Fitting a nanobody to a transcobalamin-like domain

How does a binder cover oily side chains without stranding the polar groups beside them? That is the problem at this site on a transcobalamin-like C-terminal domain-containing protein from Bacillaceae, where strands bearing aromatic residues and methionine lie among loops rich in asparagine and aspartate. Every structure and binding outcome here is predicted, and none is measured.

Target: MKKFNWIFLLLTLSMFIVGCQANDQTSNTNGTVTITISENKQEEIIATKEIELNDETNLMTLMEENFDIVVEGDGFITAIEGEEQVPDNNLYWMYTVNGEQANVGASDFELSPNDKVNFDLQEVSY

Starting nanobody: QVQLQESGGGLEQPGGSLRLSCATSGVGIEILAMGWYRQAPGKQRELVATFNRGGKTKYADFVEGRFTISRDNAKNTVYLQMNGLRPEDTAVYYCHALIMNLLKPVPQEYWGQGTQVTVSS

The two are predicted to dock like this:
């Protein structure tokens, strides 16, 4: 009898707490991502931001909202935080998601909670 | 899907010559940079020669004018002409490219499988 009543009290508290937690957790956040801007194969960190995904998961949109970027053509990022790529020196912005080289442009990438994105300005020839 | 295919490796005597080729396959691609790396047993992979999008070339110091990188844009193929071969040129030679798909405008790195060059001592 005490165990059965205690279980019912836990269920009602859980439903109240779940209601509050669900309202706070499910209606207000989609989790966070981390975007790091670096150069020279991550030897130099320019910026790191933890970004809430709320109602926006598009990588290009988050980059435009959170960093100073230059985009050419159909979504080719050519500068981030004032650091411009230099094609004559094979110096390009490249990005990874969770350590994996990107295979689509940032305009076509939708992030998930806990994704770790790294944009790195690197020289291909070395 | 992008693939790099090397060919032209083999066994040579000191002072001999080899011509390496690297053909790039893929549709709707733009090559931003392309070149050759090598790796000898027990050593780190090192640049041999590269070119940028504009055709400017860069060579490692050890090349000493003996190797020439060139390209045929119509065939998406890069060549390494290797002259004056020495035993210390013995290594696996890898084609390397930085490529952008026109529908997916982000640079991506690609490596070939490697081709063995052996120069007898």
């Amino acid at each position: 009898m005490k165990k059965f009543n205690w279980i019912f009290l836990l269920l009602t508290l859980s439903m109240f707490i779940v209601g509050c937690q669900a309202n706070d957790q499910t209606s207000n956040t989609n989790g966070t991502v981390t975007i790091t801007i670096s150069e020279n194969k991550q030897e130099e960190i320019i910026a790191t931001k933890e970004i809430e995904l709320n109602d926006e998961t598009n990588l290009m949109t988050l980059m435009e909202e959170n960093f100073d970027i230059v985009v050419e053509g159909d979504g080719f990022i050519t500068a981030i935080e004032g650091e411009e790529q230099v094609p004559d020196n094979n110096l390009y912005w490249m990005y990874t998601v969770n350590g994996e080289q990107a295979n689509v442009g940032a305009s076509d990438f939708e992030l998930s909670p806990n994704d770790k994105v790294n944009f790195d300005l690197q020289e291909v020839s070395y | 899907q992008v693939q790099l295919q090397e060919s032209g490796g083999g066994l040579e005597q000191p002072g001999g010559s080899l011509r390496l080729s690297c053909a790039t396959s893929g549709v709707g691609i733009e090559i931003l940079a392309m070149g050759w790396y090598r790796q000898a047993p027990g050593k780190q992979r090192e640049l041999v020669a590269t070119f940028n999008r504009g055709g400017k070339t860069k060579y490692a110091d050890f090349v000493e004018g003996r190797f020439t990188i060139s390209r045929d844009n119509a065939k998406n193929t890069v060549y390494l002409q290797m002259n004056g071969l020495r035993p210390e040129d013995t290594a696996v030679y890898y084609c390397h490219a930085l490529i952008m798909n026109l529908l997916k405008p982000v640079p991506q790195e690609y490596w070939g499988q490697g081709t063995q060059v052996t120069v007898s001592s």

Numbering is sequential along each chain and follows no antibody scheme. Substitutions are always in the nanobody, and each trial is made on, and compared with, the best design so far.

1. What does Pro105→Arg do in CDR3? It is expected to enhance affinity and is carried forward. Proline rests against the target's Gly75 and Phe76. Arginine instead lies along the target's Asp74, hydrogen-bonds to its backbone and forms a salt bridge with Asp108. A long, positive side chain appears to suit this acidic edge.

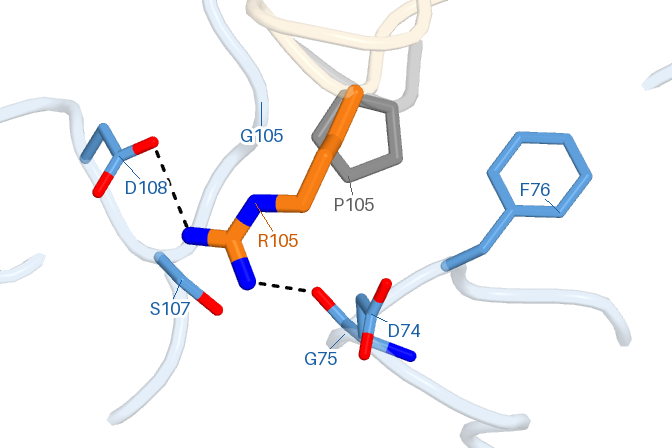
Pro105→Arg near Asp74, Phe76 and Asp108, with the old side chain gray, the new one orange and the target's residues blue. Here and below, any dashes link polar atoms that lie close in one sampled model; the text goes by what most predictions agree on, which may be fewer bonds.

2. How do Leu98→Lys and Val106→Leu fare together in CDR3? Predicted affinity decreases sharply, and no reliable binding arrangement emerges. Leu98 normally covers the target's Tyr92, Met94 and Val124, where burying a charge is probably costly, while Val106 meets the target's loop from Ala102 to Val104. This pair alone cannot apportion the blame.

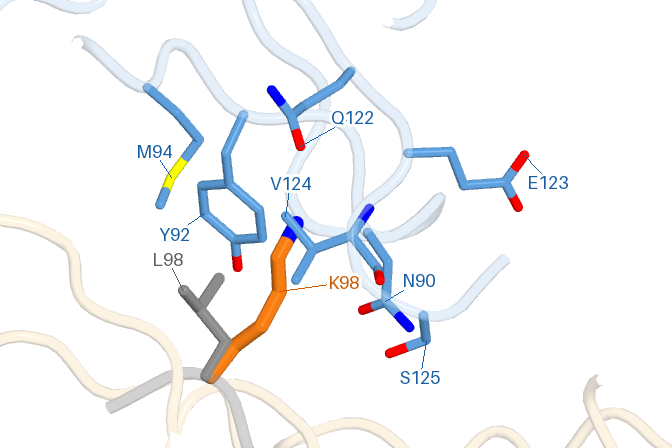
Leu98→Lys near the target's Tyr92, Met94 and Val124, with the variant laid onto the earlier design's pose.

3. Can CDR2 take Asn52→Tyr? The substitution is expected to hurt greatly. Asparagine sits against the target's Asp88 and hydrogen-bonds to its backbone, whereas the tyrosine variant cannot be placed with confidence. A large ring probably cannot reproduce the small amide's bond.

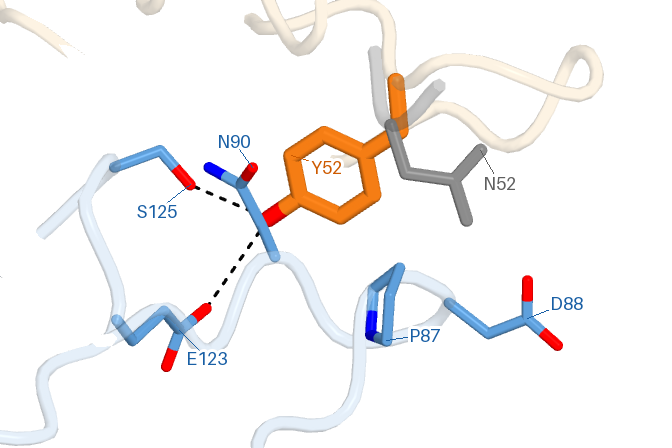
Asn52→Tyr near the target's Pro87, Asp88 and Asn90.

4. What follows from Arg105→Gly? Predicted affinity decreases steeply, leaving the complex uncertain. Glycine has no side chain to reach the target's Asp74 or Asp108. The original proline also lacks a charge, so added loop flexibility may be part of the cost.

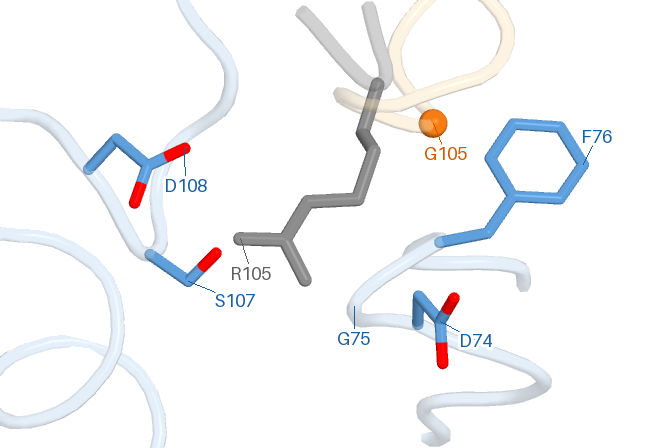
Arg105→Gly near the target's Asp74, Phe76 and Asp108.

5. Does Arg53→Pro matter in CDR2? It is expected to reduce affinity greatly, with no dependable model of binding. Arg53 only grazes the target's Asn90 and Tyr92, so its contacts do not explain the result. Proline may distort the backbone that positions the nanobody's neighboring Asn52.

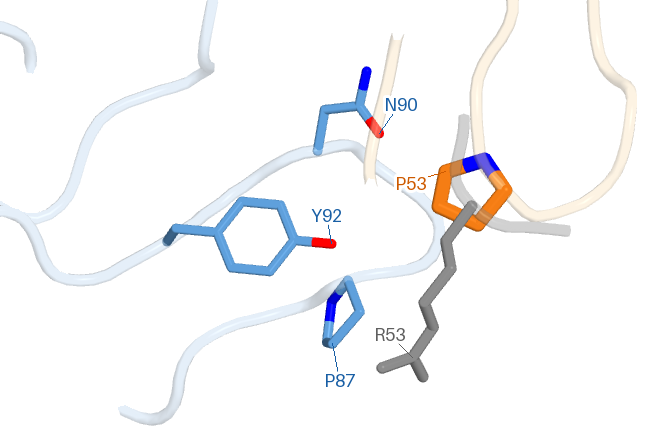
Arg53→Pro near the target's Pro87, Asn90 and Tyr92.

6. What about Arg105→Asn with Glu109→Phe, both in CDR3? The pair is expected to hurt badly, and its placement is unresolved. Asparagine cannot keep arginine's salt bridge to the target's Asp108. Glu109 touches the target's Val124 and bonds through its backbone to Gln101, and a rigid ring might not fit there. Either substitution could be responsible.

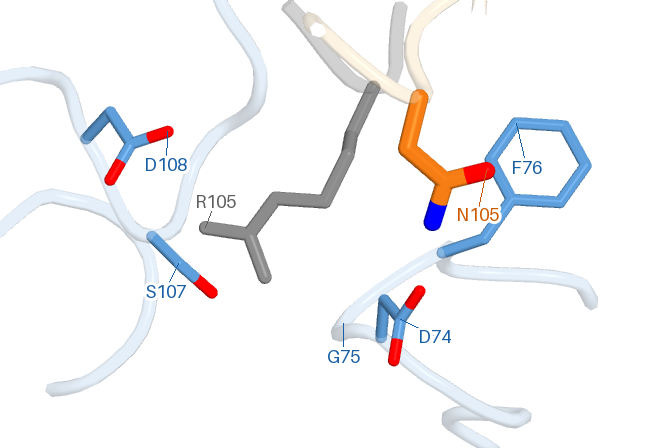
Arg105→Asn near the target's Asp74 and Asp108, with the variant laid onto the earlier design's pose.

7. How does Val106→Leu do alone? Predicted affinity decreases, and the model finds no secure fit. Valine lies against the target's Ala102, Asn103 and Val104, where leucine may be too long. The loss is smaller than in trial 2, suggesting that Lys98 adds a penalty of its own.

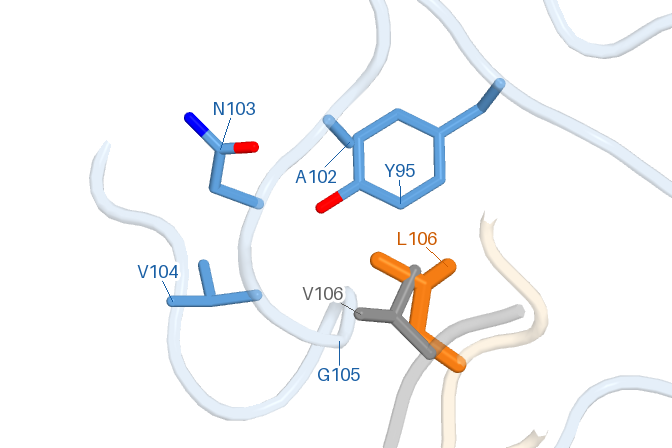
Val106→Leu near the target's Ala102, Asn103 and Val104.

8. What happens with Arg53→Asn and Val106→Ile? They are expected to reduce affinity, again without a trustworthy complex. Arg53 has little contact to lose. Isoleucine keeps valine's branching but adds a carbon, which may crowd the target's loop around Val104, though the two effects cannot be separated.

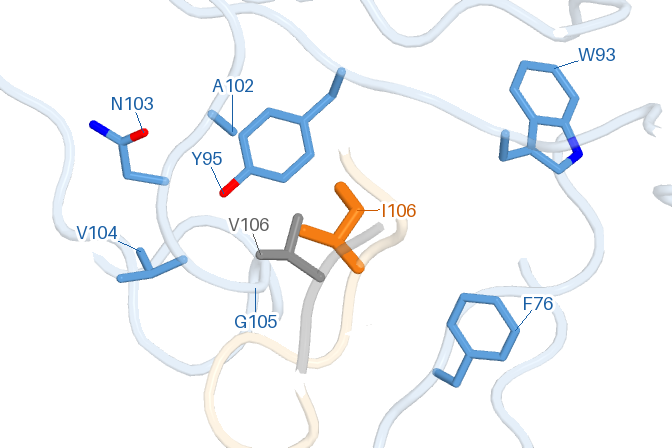
Val106→Ile near the target's Ala102, Asn103 and Val104.

9. Where does pairing His96→Trp with Arg105→Asn lead? Predicted affinity decreases greatly, and no convincing arrangement is found. His96, at the base of CDR3, touches the target's Val124, and tryptophan needs much more room. The salt bridge to the target's Asp108 is also forfeited, so tryptophan cannot be judged by itself.

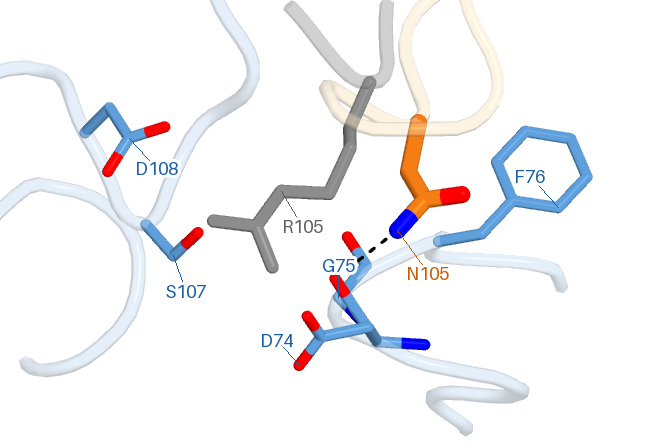
Arg105→Asn near the target's Asp74, Phe76 and Asp108.

10. What comes of Ala33→Ile in CDR1 with Glu109→Met? Predicted affinity increases greatly, and both are carried forward. Alanine only brushes the target's Asn90 and Ser125, while isoleucine reaches Asn90, Tyr92 and Val124. Methionine keeps the backbone bond to the target's Gln101 and the contact with Val124, and adds Met94. The nanobody's Asn52 also gains a hydrogen bond to the target's Asn90. Fuller nonpolar coverage is a likely reason, though neither substitution can claim the credit alone.

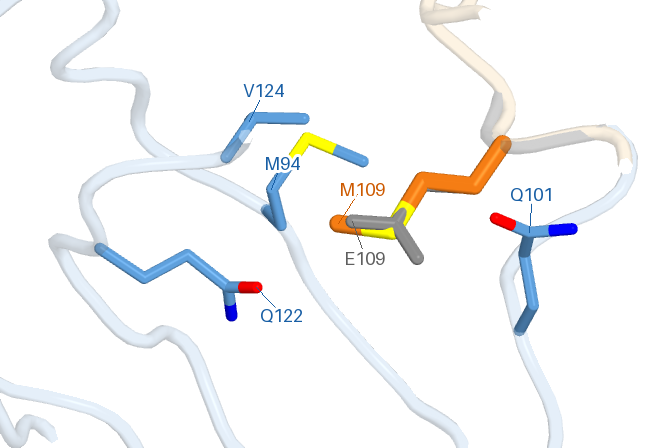
Glu109→Met near the target's Met94, Gln101 and Val124.

11. How does the design respond to Asn52→Leu and Val106→Ala? They are expected to hurt severely, with the binding mode left in doubt. Leucine's side chain cannot make asparagine's hydrogen bonds to the target's Asp88 and Asn90, and alanine offers less surface to Ala102 and Val104. Both losses may contribute.

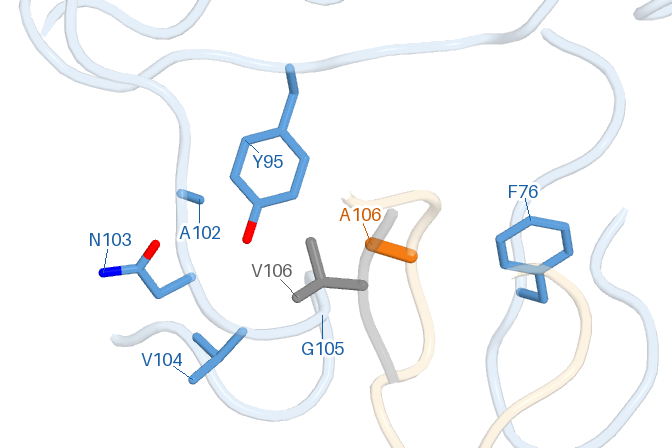
Val106→Ala near the target's Ala102, Val104 and Gly105.

12. And Asn52→Val with Leu98→Phe? This combination is expected to reduce affinity. Valine gives up the hydrogen bonds to the target's Asp88 and Asn90, and only skims the latter. Phenylalanine meets the same target residues as leucine: Tyr92, Met94 and Val124. The lost bonds are the more visible explanation, but the ring is not tested alone.

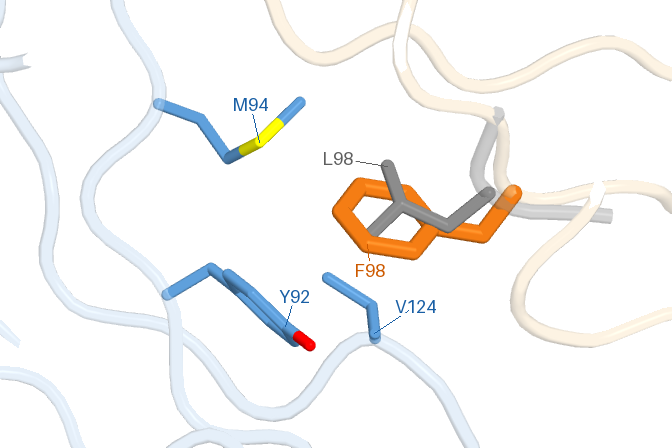
Leu98→Phe near the target's Tyr92, Met94 and Val124.

13. What is the effect of Pro107→Leu in CDR3? It is expected to help and joins the best design so far. Proline at this stage contacts only the target's Met94, whereas leucine spans Phe76, Tyr92 and Met94. Covering these oily strand residues seems to outweigh the loss of a hydrogen bond from the nanobody's Gln108 to the target's Asn103.

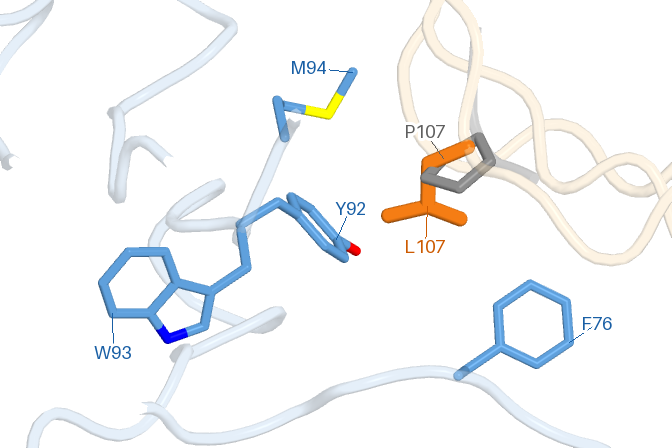
Pro107→Leu near the target's Phe76, Tyr92 and Met94.

14. Does Met109→Ile make a difference? Predicted affinity is essentially unchanged, so methionine stays. Both residues lie against the target's Met94 and Val124 and make the backbone bond to Gln101. Either aliphatic shape appears to serve.

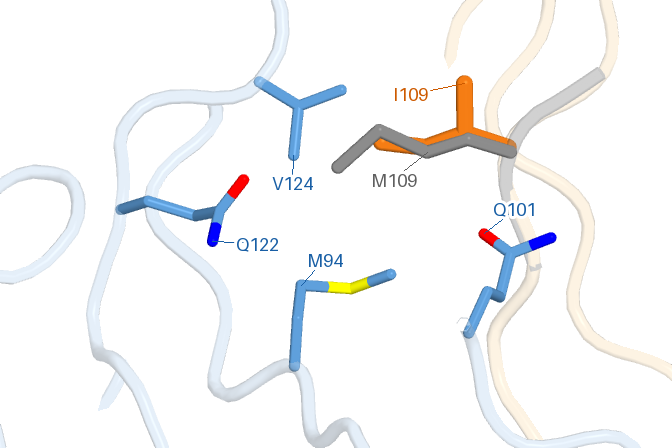
Met109→Ile near the target's Met94, Gln101 and Val124.

15. How do Leu32→Asn in CDR1 and Asn101→Tyr in CDR3 turn out? Predicted affinity decreases. Asn32 keeps leucine's contact with the target's Tyr92 and adds a hydrogen bond to it, while Tyr101, like the asparagine it replaces, scarcely reaches the target's Phe76. The nanobody's Leu107 loses touch with Phe76. The new bond may not repay weaker nonpolar contact, but the cause is not isolated.

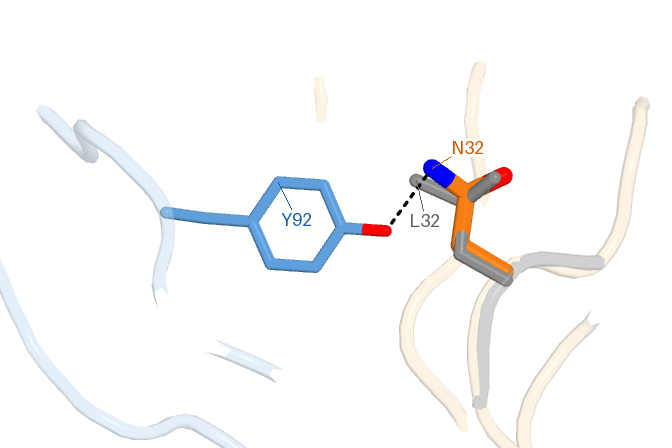
Leu32→Asn beside the target's Tyr92.

16. What do Asn52→Phe and Val106→Tyr bring? They are expected to reduce affinity greatly. Phenylalanine leans on the target's Asn90 but loses the hydrogen bonds to it and to Asp88. Tyrosine touches the target's Asn103 and Val104, giving up valine's contacts with Ala102 and Gly105. Either ring may be too bulky for its place.

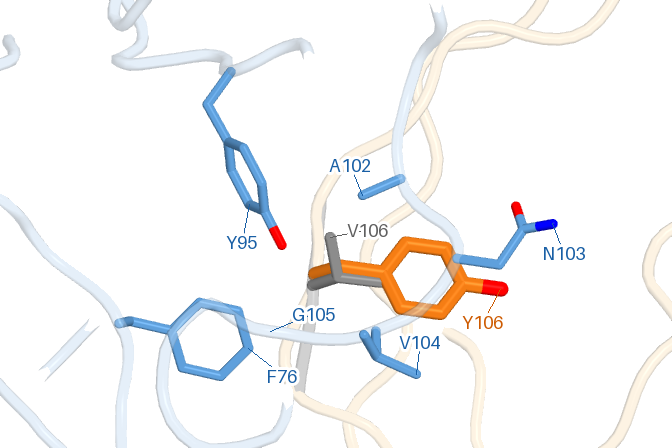
Val106→Tyr near the target's Ala102, Asn103, Val104 and Gly105.

17. What results from Thr50→Gly in CDR2 with Met109→Ile? The pair is expected to enhance affinity and is kept. Isoleucine preserves methionine's contacts. Threonine rests on the target's Ser125, while glycine just grazes Tyr126. That terminal tyrosine now meets the nanobody's Ile33 and framework Tyr37, whose hydrogen bond moves to its backbone, although the nanobody's Lys58 loses a salt bridge to the target's Glu123. Since Met109→Ile alone is neutral, glycine probably drives the gain by making room for the target's tail.

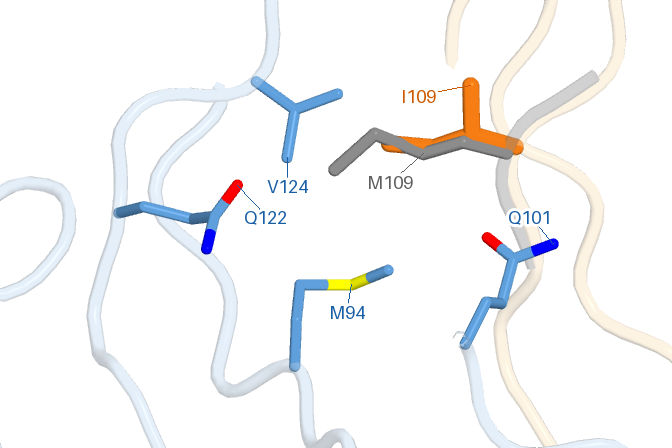
Met109→Ile near the target's Met94, Gln101 and Val124.

The best design overall comes from trial 17 and differs from the start by Ala33→Ile, Thr50→Gly, Pro105→Arg, Pro107→Leu and Glu109→Ile. Its predicted affinity is far higher, and its interface is modelled with confidence.

Final nanobody: QVQLQESGGGLEQPGGSLRLSCATSGVGIEILIMGWYRQAPGKQRELVAGFNRGGKTKYADFVEGRFTISRDNAKNTVYLQMNGLRPEDTAVYYCHALIMNLLKRVLQIYWGQGTQVTVSS

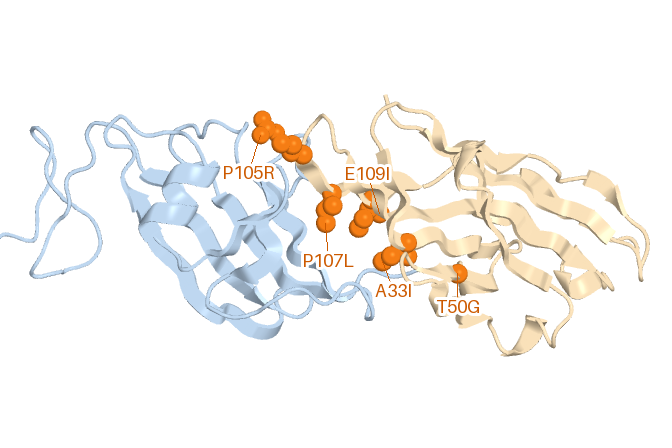
The whole final complex, with the target pale blue, the nanobody pale orange and the side chains that differ from the start as orange spheres.

What does this target want from a binder? The predictions favor nonpolar cover over its Phe76, Tyr92, Met94 and Val124, supplied by the nanobody's Leu32, Ile33, Leu98, Met100, Leu102, Leu107 and isoleucine or methionine at 109. Around that center, they favor the nanobody's Arg105 facing the target's Asp74 and Asp108, the small amide of Asn52 bonding to the target's Asp88 and Asn90, and a compact Val106 against the target's loop from Ala102 to Gly105. Glycine at nanobody position 50 appears to let the target's Tyr126 settle against the framework.

They disfavor proline at nanobody position 53, glycine at 105, tyrosine at 52 and leucine at 106. Every other replacement tried for Asn52, Val106 or Arg105 also fares worse, as does a charge at 98, though that evidence comes from paired substitutions.